# Substitution by substitution: a nanobody against a KTSC domain

Our starting design is a 125-residue nanobody, modelled against a KTSC domain-containing protein from *Salisediminibacterium*. Every structure and binding effect here is computed, with nothing measured.

Target sequence: MEQTTIRDGYFDHLKFDDSNKQLHVRFSSGKYFLHYEVNKFDYIGLLSSSQMRRYYEDTILKKYPPEDMKN

Starting nanobody: QVQLQESGGGLVQAGGSLRLSCAASGRTLSDFNIGWFRKAPGKEREFVAAILRGSDGTYYADSVKGRFAFSRDNAKNTVYLQMNSLKPEDTAVYYCVAQDPDGSSGGSLKPKEYWGQGTQVTVSS

Here is the predicted structure of the unmutated complex.
Amino acid sequence: MEQTTIRDGYFDHLKFDDSNKQLHVRFSSGKYFLHYEVNKFDYIGLLSSSQMRRYYEDTILKKYPPEDMKN
Amino acid sequence: QVQLQESGGGLVQAGGSLRLSCAASGRTLSDFNIGWFRKAPGKEREFVAAILRGSDGTYYADSVKGRFAFSRDNAKNTVYLQMNSLKPEDTAVYYCVAQDPDGSSGGSLKPKEYWGQGTQVTVSS
């Protein structure tokens, strides 16, 4: 599982589970989304985007509906 | 716009090695995340390896870690996938892909992907 700490006021950190193709997103607010069936190349695009929040909202959220893990 | 041409595929015995090349024209590959995907009959296209734009950061699928190595030659605008310890399970058409994560126009940020035509790799027992 790959993990990247961001702490940019929106994201706290990201984890990508290669075995299950799952993206875990922890937000600075304490929220936690789990995305299923994520193409790793989309995750790589997110990491390298100059506008990570916008990339996430425009691409990841639309393509891979999340499960909100807050109970 | 970027055009990609894969080469280096072929028939190889299990345990052997092969080096795939992906040459680009039109734009510099260093502006893109570059990936290799593969498609075997009856299976979905799967991620194999990637190299991050602007760096030497590399990513591999678990099934190829330790056996495949991704590298870049900026002078030739070409990337390479060295495939060692090949197994019959590695048999597939291999595709090179260039991704511009900040690409696209207008009000929506949509990554643009440019795909090559693919090169066949066949690993016999």

Residues are numbered sequentially along each chain, without an antibody numbering scheme.

The nanobody sits across a largely helical face. Its Asn33, Phe37, Ala50, Val97 and Gln99 surround the target's Phe41, while its Phe47 and Tyr59 cover the target's Lys40 and Ile44. Its long CDR3 loop runs past target Ser48, Ser49 and Ser50 to the helix bearing Arg54, Tyr55, Asp58 and Thr59.

In each round, a script makes substitutions in the working design, the best nanobody so far. They carry forward only if the variant beats it.

## Pro101Gln/Gly107Ser

Is Pro101Gln/Gly107Ser a risk to binding or a help? Neither: predicted binding holds steady.

Gln101 adds hydrogen bonds to target Ser48 and reaches Tyr55, but Ser107 loses glycine's backbone hydrogen bond to target Arg54. Gain and loss may cancel.

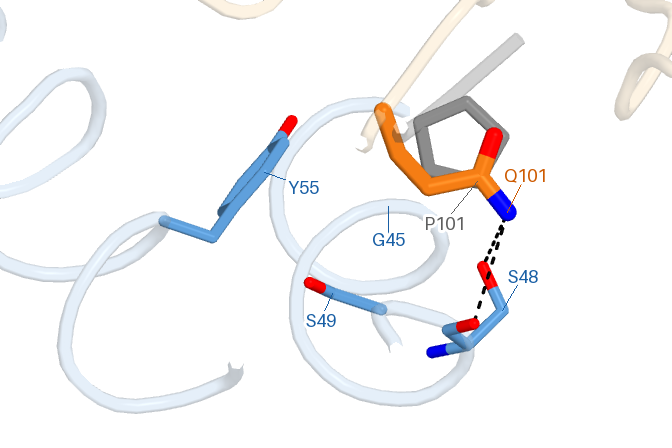
Pro101Gln near target Ser48, Ser49 and Tyr55, with the old side chain gray, the new one orange and target residues blue. Each close-up shows one of several predicted models, with close polar atoms joined by dashes; the discussion ignores those that don't recur across predictions.

## Asp102Glu/Leu109Trp

Does Asp102Glu/Leu109Trp tend to improve or spoil binding? It seems to do neither in the model.

The longer Glu102 still hydrogen-bonds to target Ser50, though no longer to Ser49. Trp109 spreads onto target Gln51 and Asp58 but gives up leucine's backbone hydrogen bonds to Asp58 and Thr59, apparently an even trade.

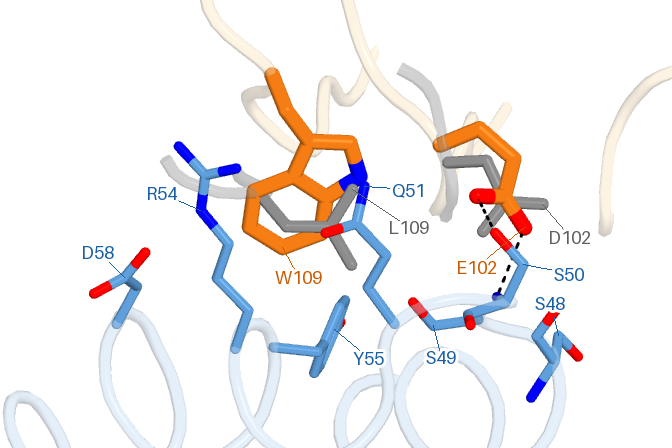
Leu109Trp and Asp102Glu near target Ser50, Arg54 and Tyr55, with the old binder laid onto the new pose.

## Gln99Arg/Asp102Arg

How does Gln99Arg/Asp102Arg look for binding? Very poor: predicted binding falls sharply.

Gln99 had hydrogen-bonded to the backbone of target Phe41, and Asp102 to target Ser49 and Ser50. The variant cannot be placed reliably. Long, positive arginines may not fit these close polar contacts.

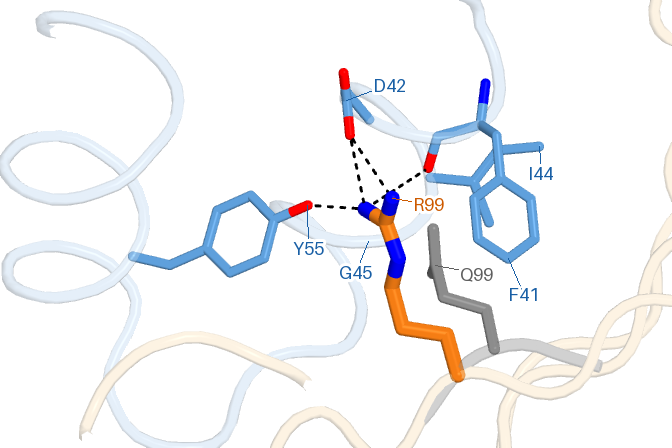
Gln99Arg near target Phe41, Asp42 and Gly45.

## Pro101Asp/Leu109Phe

What does Pro101Asp/Leu109Phe do to binding? Nothing notable is predicted.

Asp101 takes over Asp102's hydrogen bond to target Ser49. Phe109, hydrophobic like leucine, still rests against target Arg54 and Tyr55 and keeps the backbone bond to Asp58, losing the one to Thr59.

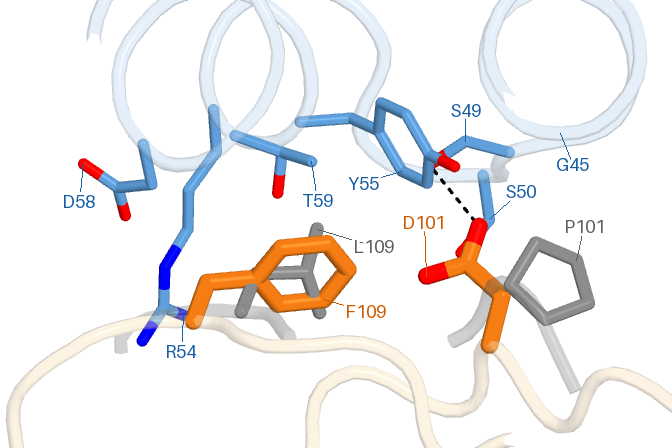
Leu109Phe and Pro101Asp near target Ser49, Tyr55 and Asp58.

## Gly107Trp/Pro111Tyr

Does Gly107Trp/Pro111Tyr favor or disfavor binding? Computationally, it does neither.

Trp107 loses the backbone bond to target Arg54 and finds no lasting partner. Tyr111 keeps proline's contact with target Tyr55 but not Thr59. These larger rings cover no new ground.

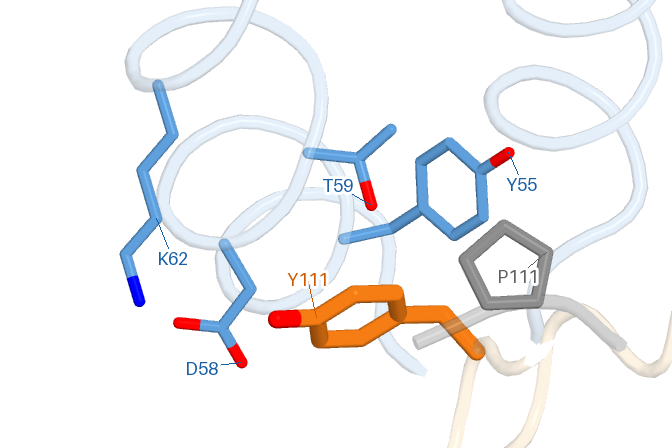
Pro111Tyr near target Tyr55 and Thr59.

## Val97Glu/Ser108Trp

Does Val97Glu/Ser108Trp improve recognition of the target? No, predicted recognition worsens.

Val97 had lain against target Phe41, while Ser108 only grazed target Arg54 and Asp58. No dependable pose emerges. Burying a charge beside Phe41 is a plausible cost, though the tryptophan could contribute.

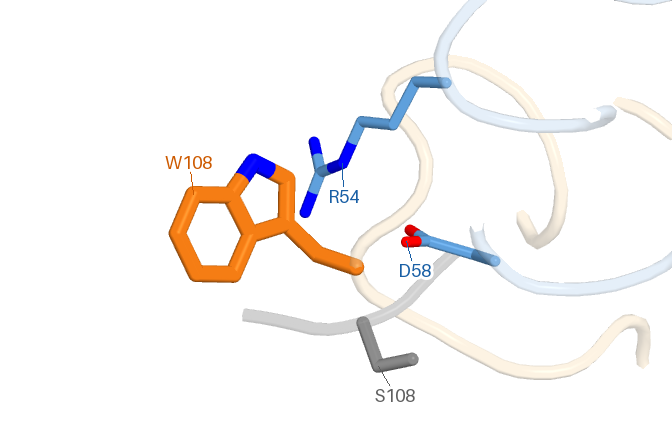
Ser108Trp near target Arg54 and Asp58, with the variant laid onto the earlier pose.

## Asn33Glu/Gln99Trp

Should we worry about Asn33Glu/Gln99Trp, or welcome it? Worry: binding is predicted to weaken.

Both original residues touched target Phe41, and Asn33 also hydrogen-bonded to target Ser48. The variant's position is uncertain, but added charge and bulk may disrupt this snug fit.

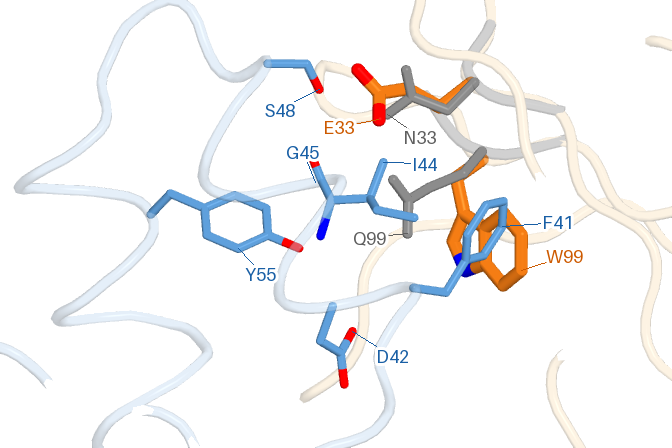
Asn33Glu and Gln99Trp near target Phe41, Ile44 and Ser48, with the variant laid onto the earlier pose.

## Ser104Tyr/Ser108Tyr

Is Ser104Tyr/Ser108Tyr likely to improve or spoil binding? It is predicted to improve it, and both tyrosines join the working design.

Neither serine made much contact. Tyr104 now hydrogen-bonds to target Gln51 and Arg54 and lies against the arginine, while Tyr108 rests on target Asp58 and Lys62. Tyrosine plausibly suits this polar helix because its ring covers long side chains while its hydroxyl can bond to partners or water.

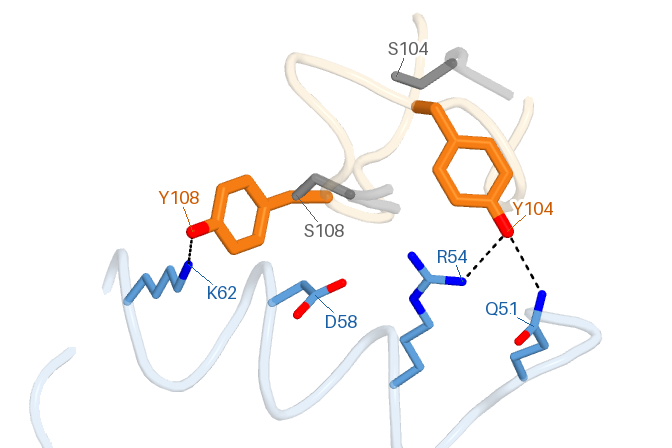
Ser108Tyr and Ser104Tyr near target Gln51, Arg54, Asp58 and Lys62.

## Ala50Trp/Gln99Trp

How does Ala50Trp/Gln99Trp look? Very poor, with a steep drop in predicted binding.

Ala50 and Gln99 both bordered target Phe41, and the model finds no convincing placement once they change. The tryptophans probably fill space that the target's ring needs.

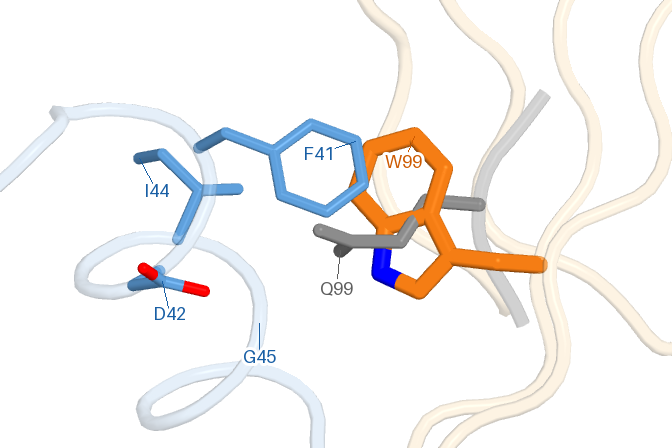
Gln99Trp near target Phe41, Asp42 and Gly45.

## Tyr108Phe/Leu109Ser

What does Tyr108Phe/Leu109Ser do to binding? It weakens it in the model.

Phe108 leaves target Asp58 and Lys62 and merely brushes Arg54. Ser109 loses leucine's contacts along that helix, backbone bonds included, and only skims Asp58. Either the missing hydroxyl or the smaller side chain could be responsible.

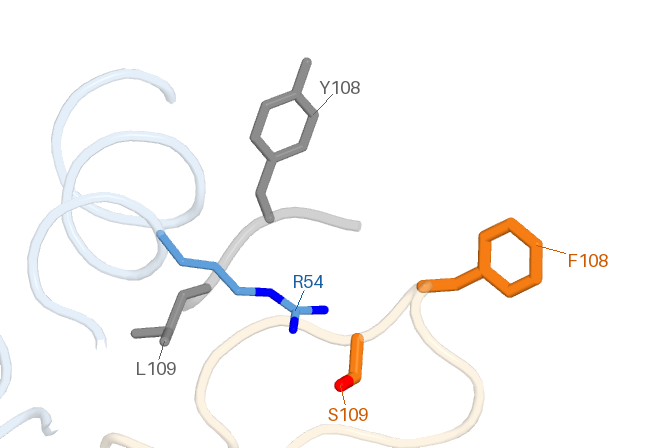
Leu109Ser and Tyr108Phe near target Arg54, with the old binder laid onto the new pose.

## Tyr108His/Pro111Trp

Does Tyr108His/Pro111Trp favor or disfavor binding? The prediction is that it disfavors it.

Trp111 touches target Tyr55 and Thr59 as proline did, but the smaller His108 lets go of target Asp58 and Lys62. That makes position 108 the likelier cause.

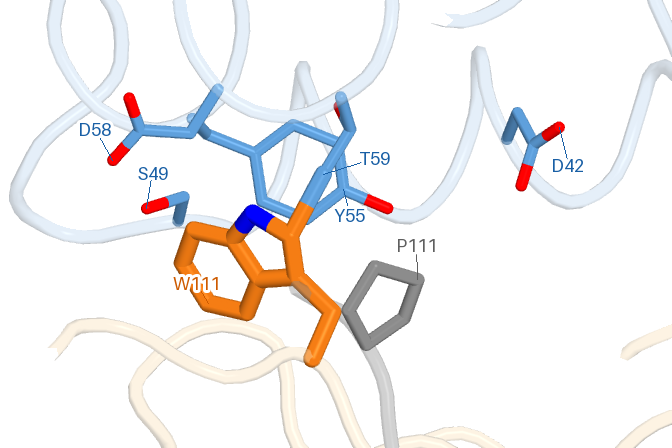
Pro111Trp near target Tyr55 and Thr59.

## Ser105Asp/Tyr108Thr

Does Ser105Asp/Tyr108Thr confer better recognition? No, modelled recognition declines.

Position 105 makes no lasting contact before or after. Thr108 touches target Asp58 but loses Lys62, suggesting that tyrosine's reach matters.

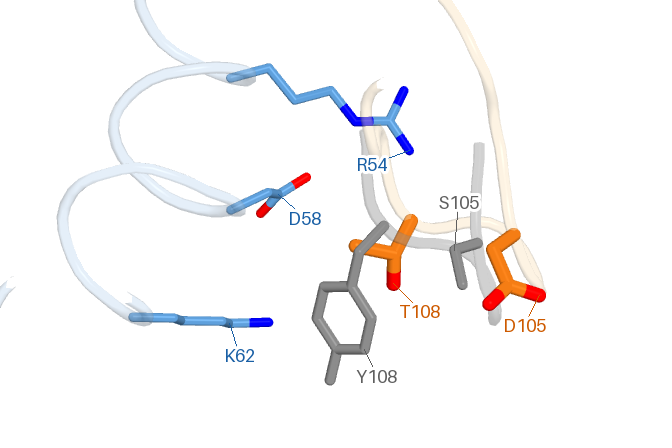
Tyr108Thr and Ser105Asp near target Arg54, Asp58 and Lys62.

## Asn33Ser/Val97Ile

Could Asn33Ser/Val97Ile harm binding, or help it? Harm is the prediction.

Ser33 keeps the hydrogen bond to target Ser48 but no longer reaches Phe41 or Ile44. Ile97 still meets target Phe41. Lost coverage at 33 may explain the decline, though crowding at 97 is possible too.

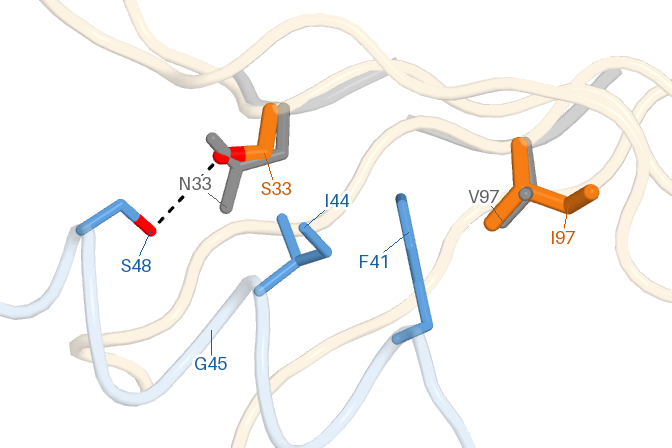
Asn33Ser and Val97Ile near target Phe41, Ile44 and Ser48.

## Leu52Phe/Arg53Pro

Would Leu52Phe/Arg53Pro improve or spoil binding? It is predicted to spoil it badly.

In CDR2, Leu52 had touched target Ser48 and Arg53 had hydrogen-bonded to its backbone. The variant has no trustworthy pose. Proline cannot donate that bond and may reshape the loop, while phenylalanine adds bulk.

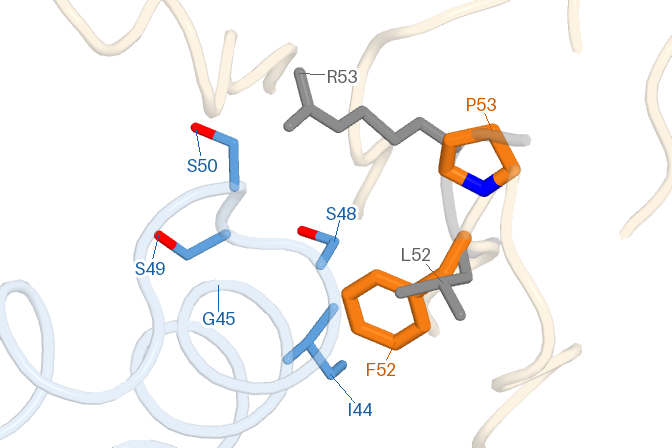
Leu52Phe and Arg53Pro near target Ile44 and Ser48, with the variant laid onto the earlier pose.

## Pro101Phe/Tyr104Glu

How does Pro101Phe/Tyr104Glu look for binding? Poor: predicted binding deteriorates.

Phe101 keeps proline's contacts and adds target Tyr55. Glu104 bonds to target Ser49, Ser50 and Gln51 but abandons Arg54, despite their opposite charges. The new bonds seem not to replace a ring against that arginine.

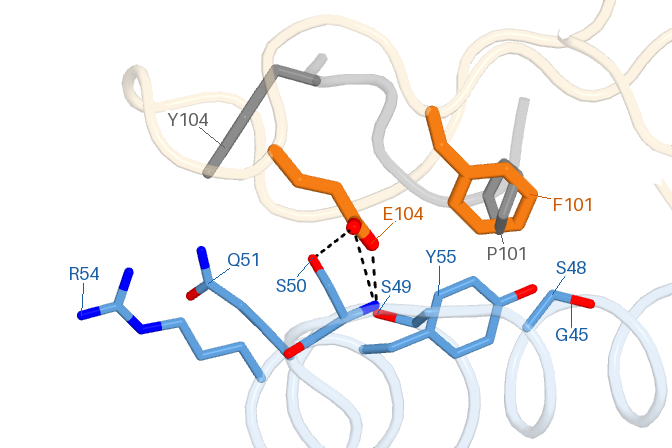
Pro101Phe and Tyr104Glu near target Ser49, Ser50, Arg54 and Tyr55.

## Asn33Ser/Asp102Asn

What does Asn33Ser/Asp102Asn do to binding? It weakens predicted binding greatly, leaving no reliable pose.

Asn33 had touched target Phe41, Ile44 and Ser48, and Asp102 had bonded to target Ser49 and Ser50. The fall exceeds that of Asn33Ser/Val97Ile, hinting that the charged carboxylate accepts those hydrogen bonds better than a neutral amide would.

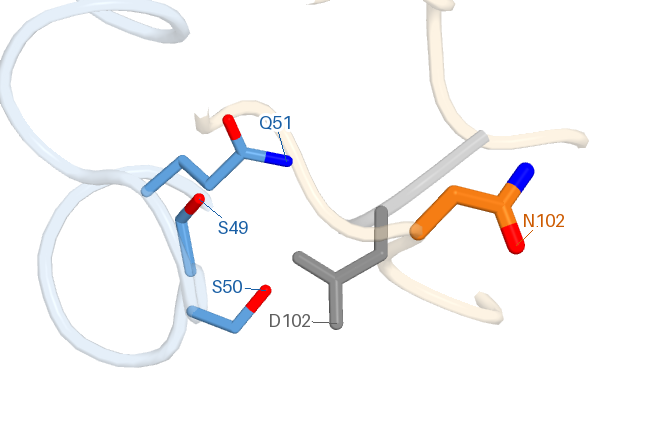
Asp102Asn near target Ser49, Ser50 and Gln51, with the variant laid onto the earlier pose.

## Gly103Ser/Glu113Tyr

Does Gly103Ser/Glu113Tyr favor or disfavor binding? It strongly favors predicted binding, and both substitutions enter the working design.

Glu113 had sat near target Asp42, negative against negative. Tyr113 removes that repulsion, hydrogen-bonds to Asp42's side chain and backbone, and leans against target Phe41. Position 103 has no steady contact either way, so the tyrosine is the likelier source, although serine could influence the loop's shape.

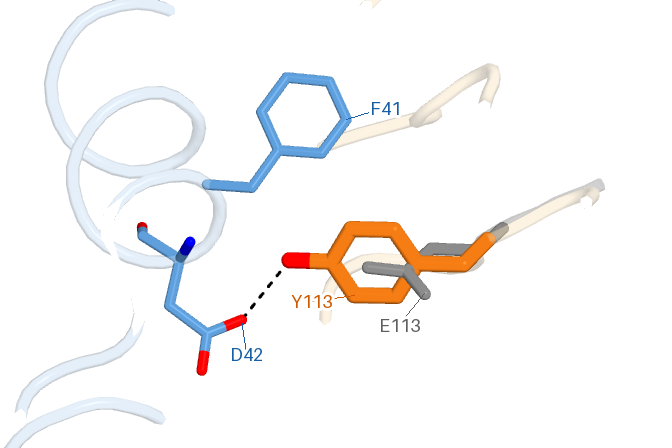
Glu113Tyr near target Phe41 and Asp42.

## Ile34Met/Tyr104Ser

Does Ile34Met/Tyr104Ser improve recognition? No, it is expected to worsen it.

Met34, like isoleucine, scarcely meets target Phe41. Returning to Ser104 forfeits the hydrogen bonds to target Gln51 and Arg54 and most contact with the arginine, which probably accounts for the loss.

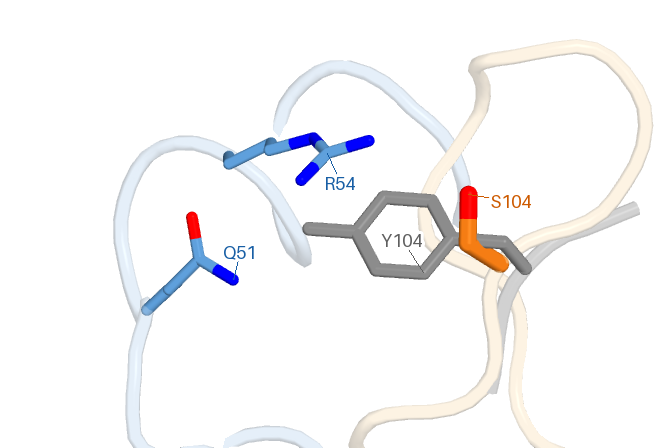
Tyr104Ser near target Gln51 and Arg54.

## Leu109Ile/Tyr113His

Is Leu109Ile/Tyr113His cause for concern or for hope? Concern: predicted binding is much worse.

Ile109 keeps the backbone bonds to target Asp58 and Thr59, with its side chain shifting from Asp58 toward Gln51. His113 still touches target Phe41 but loses the bonds to Asp42. This suggests that tyrosine offers more here than an aromatic ring without a negative charge.

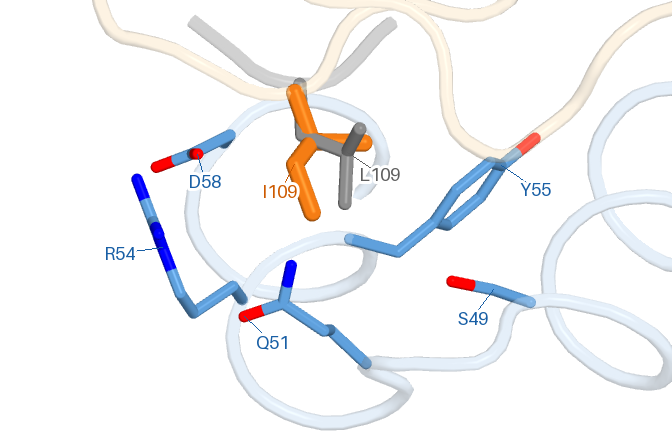
Leu109Ile near target Gln51, Arg54, Tyr55 and Asp58.

## What this target wants

The best design carries Gly103Ser/Ser104Tyr/Ser108Tyr/Glu113Tyr. It is predicted to bind far better than the start, though confidence in its modelled interface is only moderate.

Final nanobody: QVQLQESGGGLVQAGGSLRLSCAASGRTLSDFNIGWFRKAPGKEREFVAAILRGSDGTYYADSVKGRFAFSRDNAKNTVYLQMNSLKPEDTAVYYCVAQDPDSYSGGYLKPKYYWGQGTQVTVSS

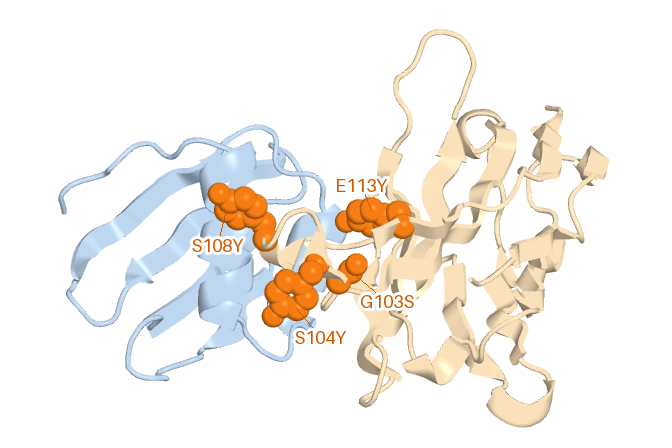
The final complex, with the target pale blue, the nanobody pale orange and the side chains changed from the start as orange spheres.

The predictions favor a close fit around target Phe41 and Ile44, supplied by nanobody Asn33, Ala50, Val97 and Gln99 together with Phe37, Phe47 and Tyr59. At the target's serine loop, they favor Arg53 bonding to Ser48 and an acidic residue at 102 facing Ser49 and Ser50.

Around this core they favor tyrosines: at 104 against target Gln51 and Arg54, at 108 against Asp58 and Lys62, and at 113 against Phe41 and Asp42. Position 109 appears to need a sizeable hydrophobic side chain against target Arg54 and Tyr55. Positions 101, 107 and 111 tolerate some changes without evident benefit.

Because substitutions came in pairs, individual effects remain inferences. On that basis, the predictions argue against adding bulk or charge in the pocket for target Phe41, placing an acid beside target Asp42, removing the acid at nanobody 102, or replacing the added tyrosines with smaller side chains.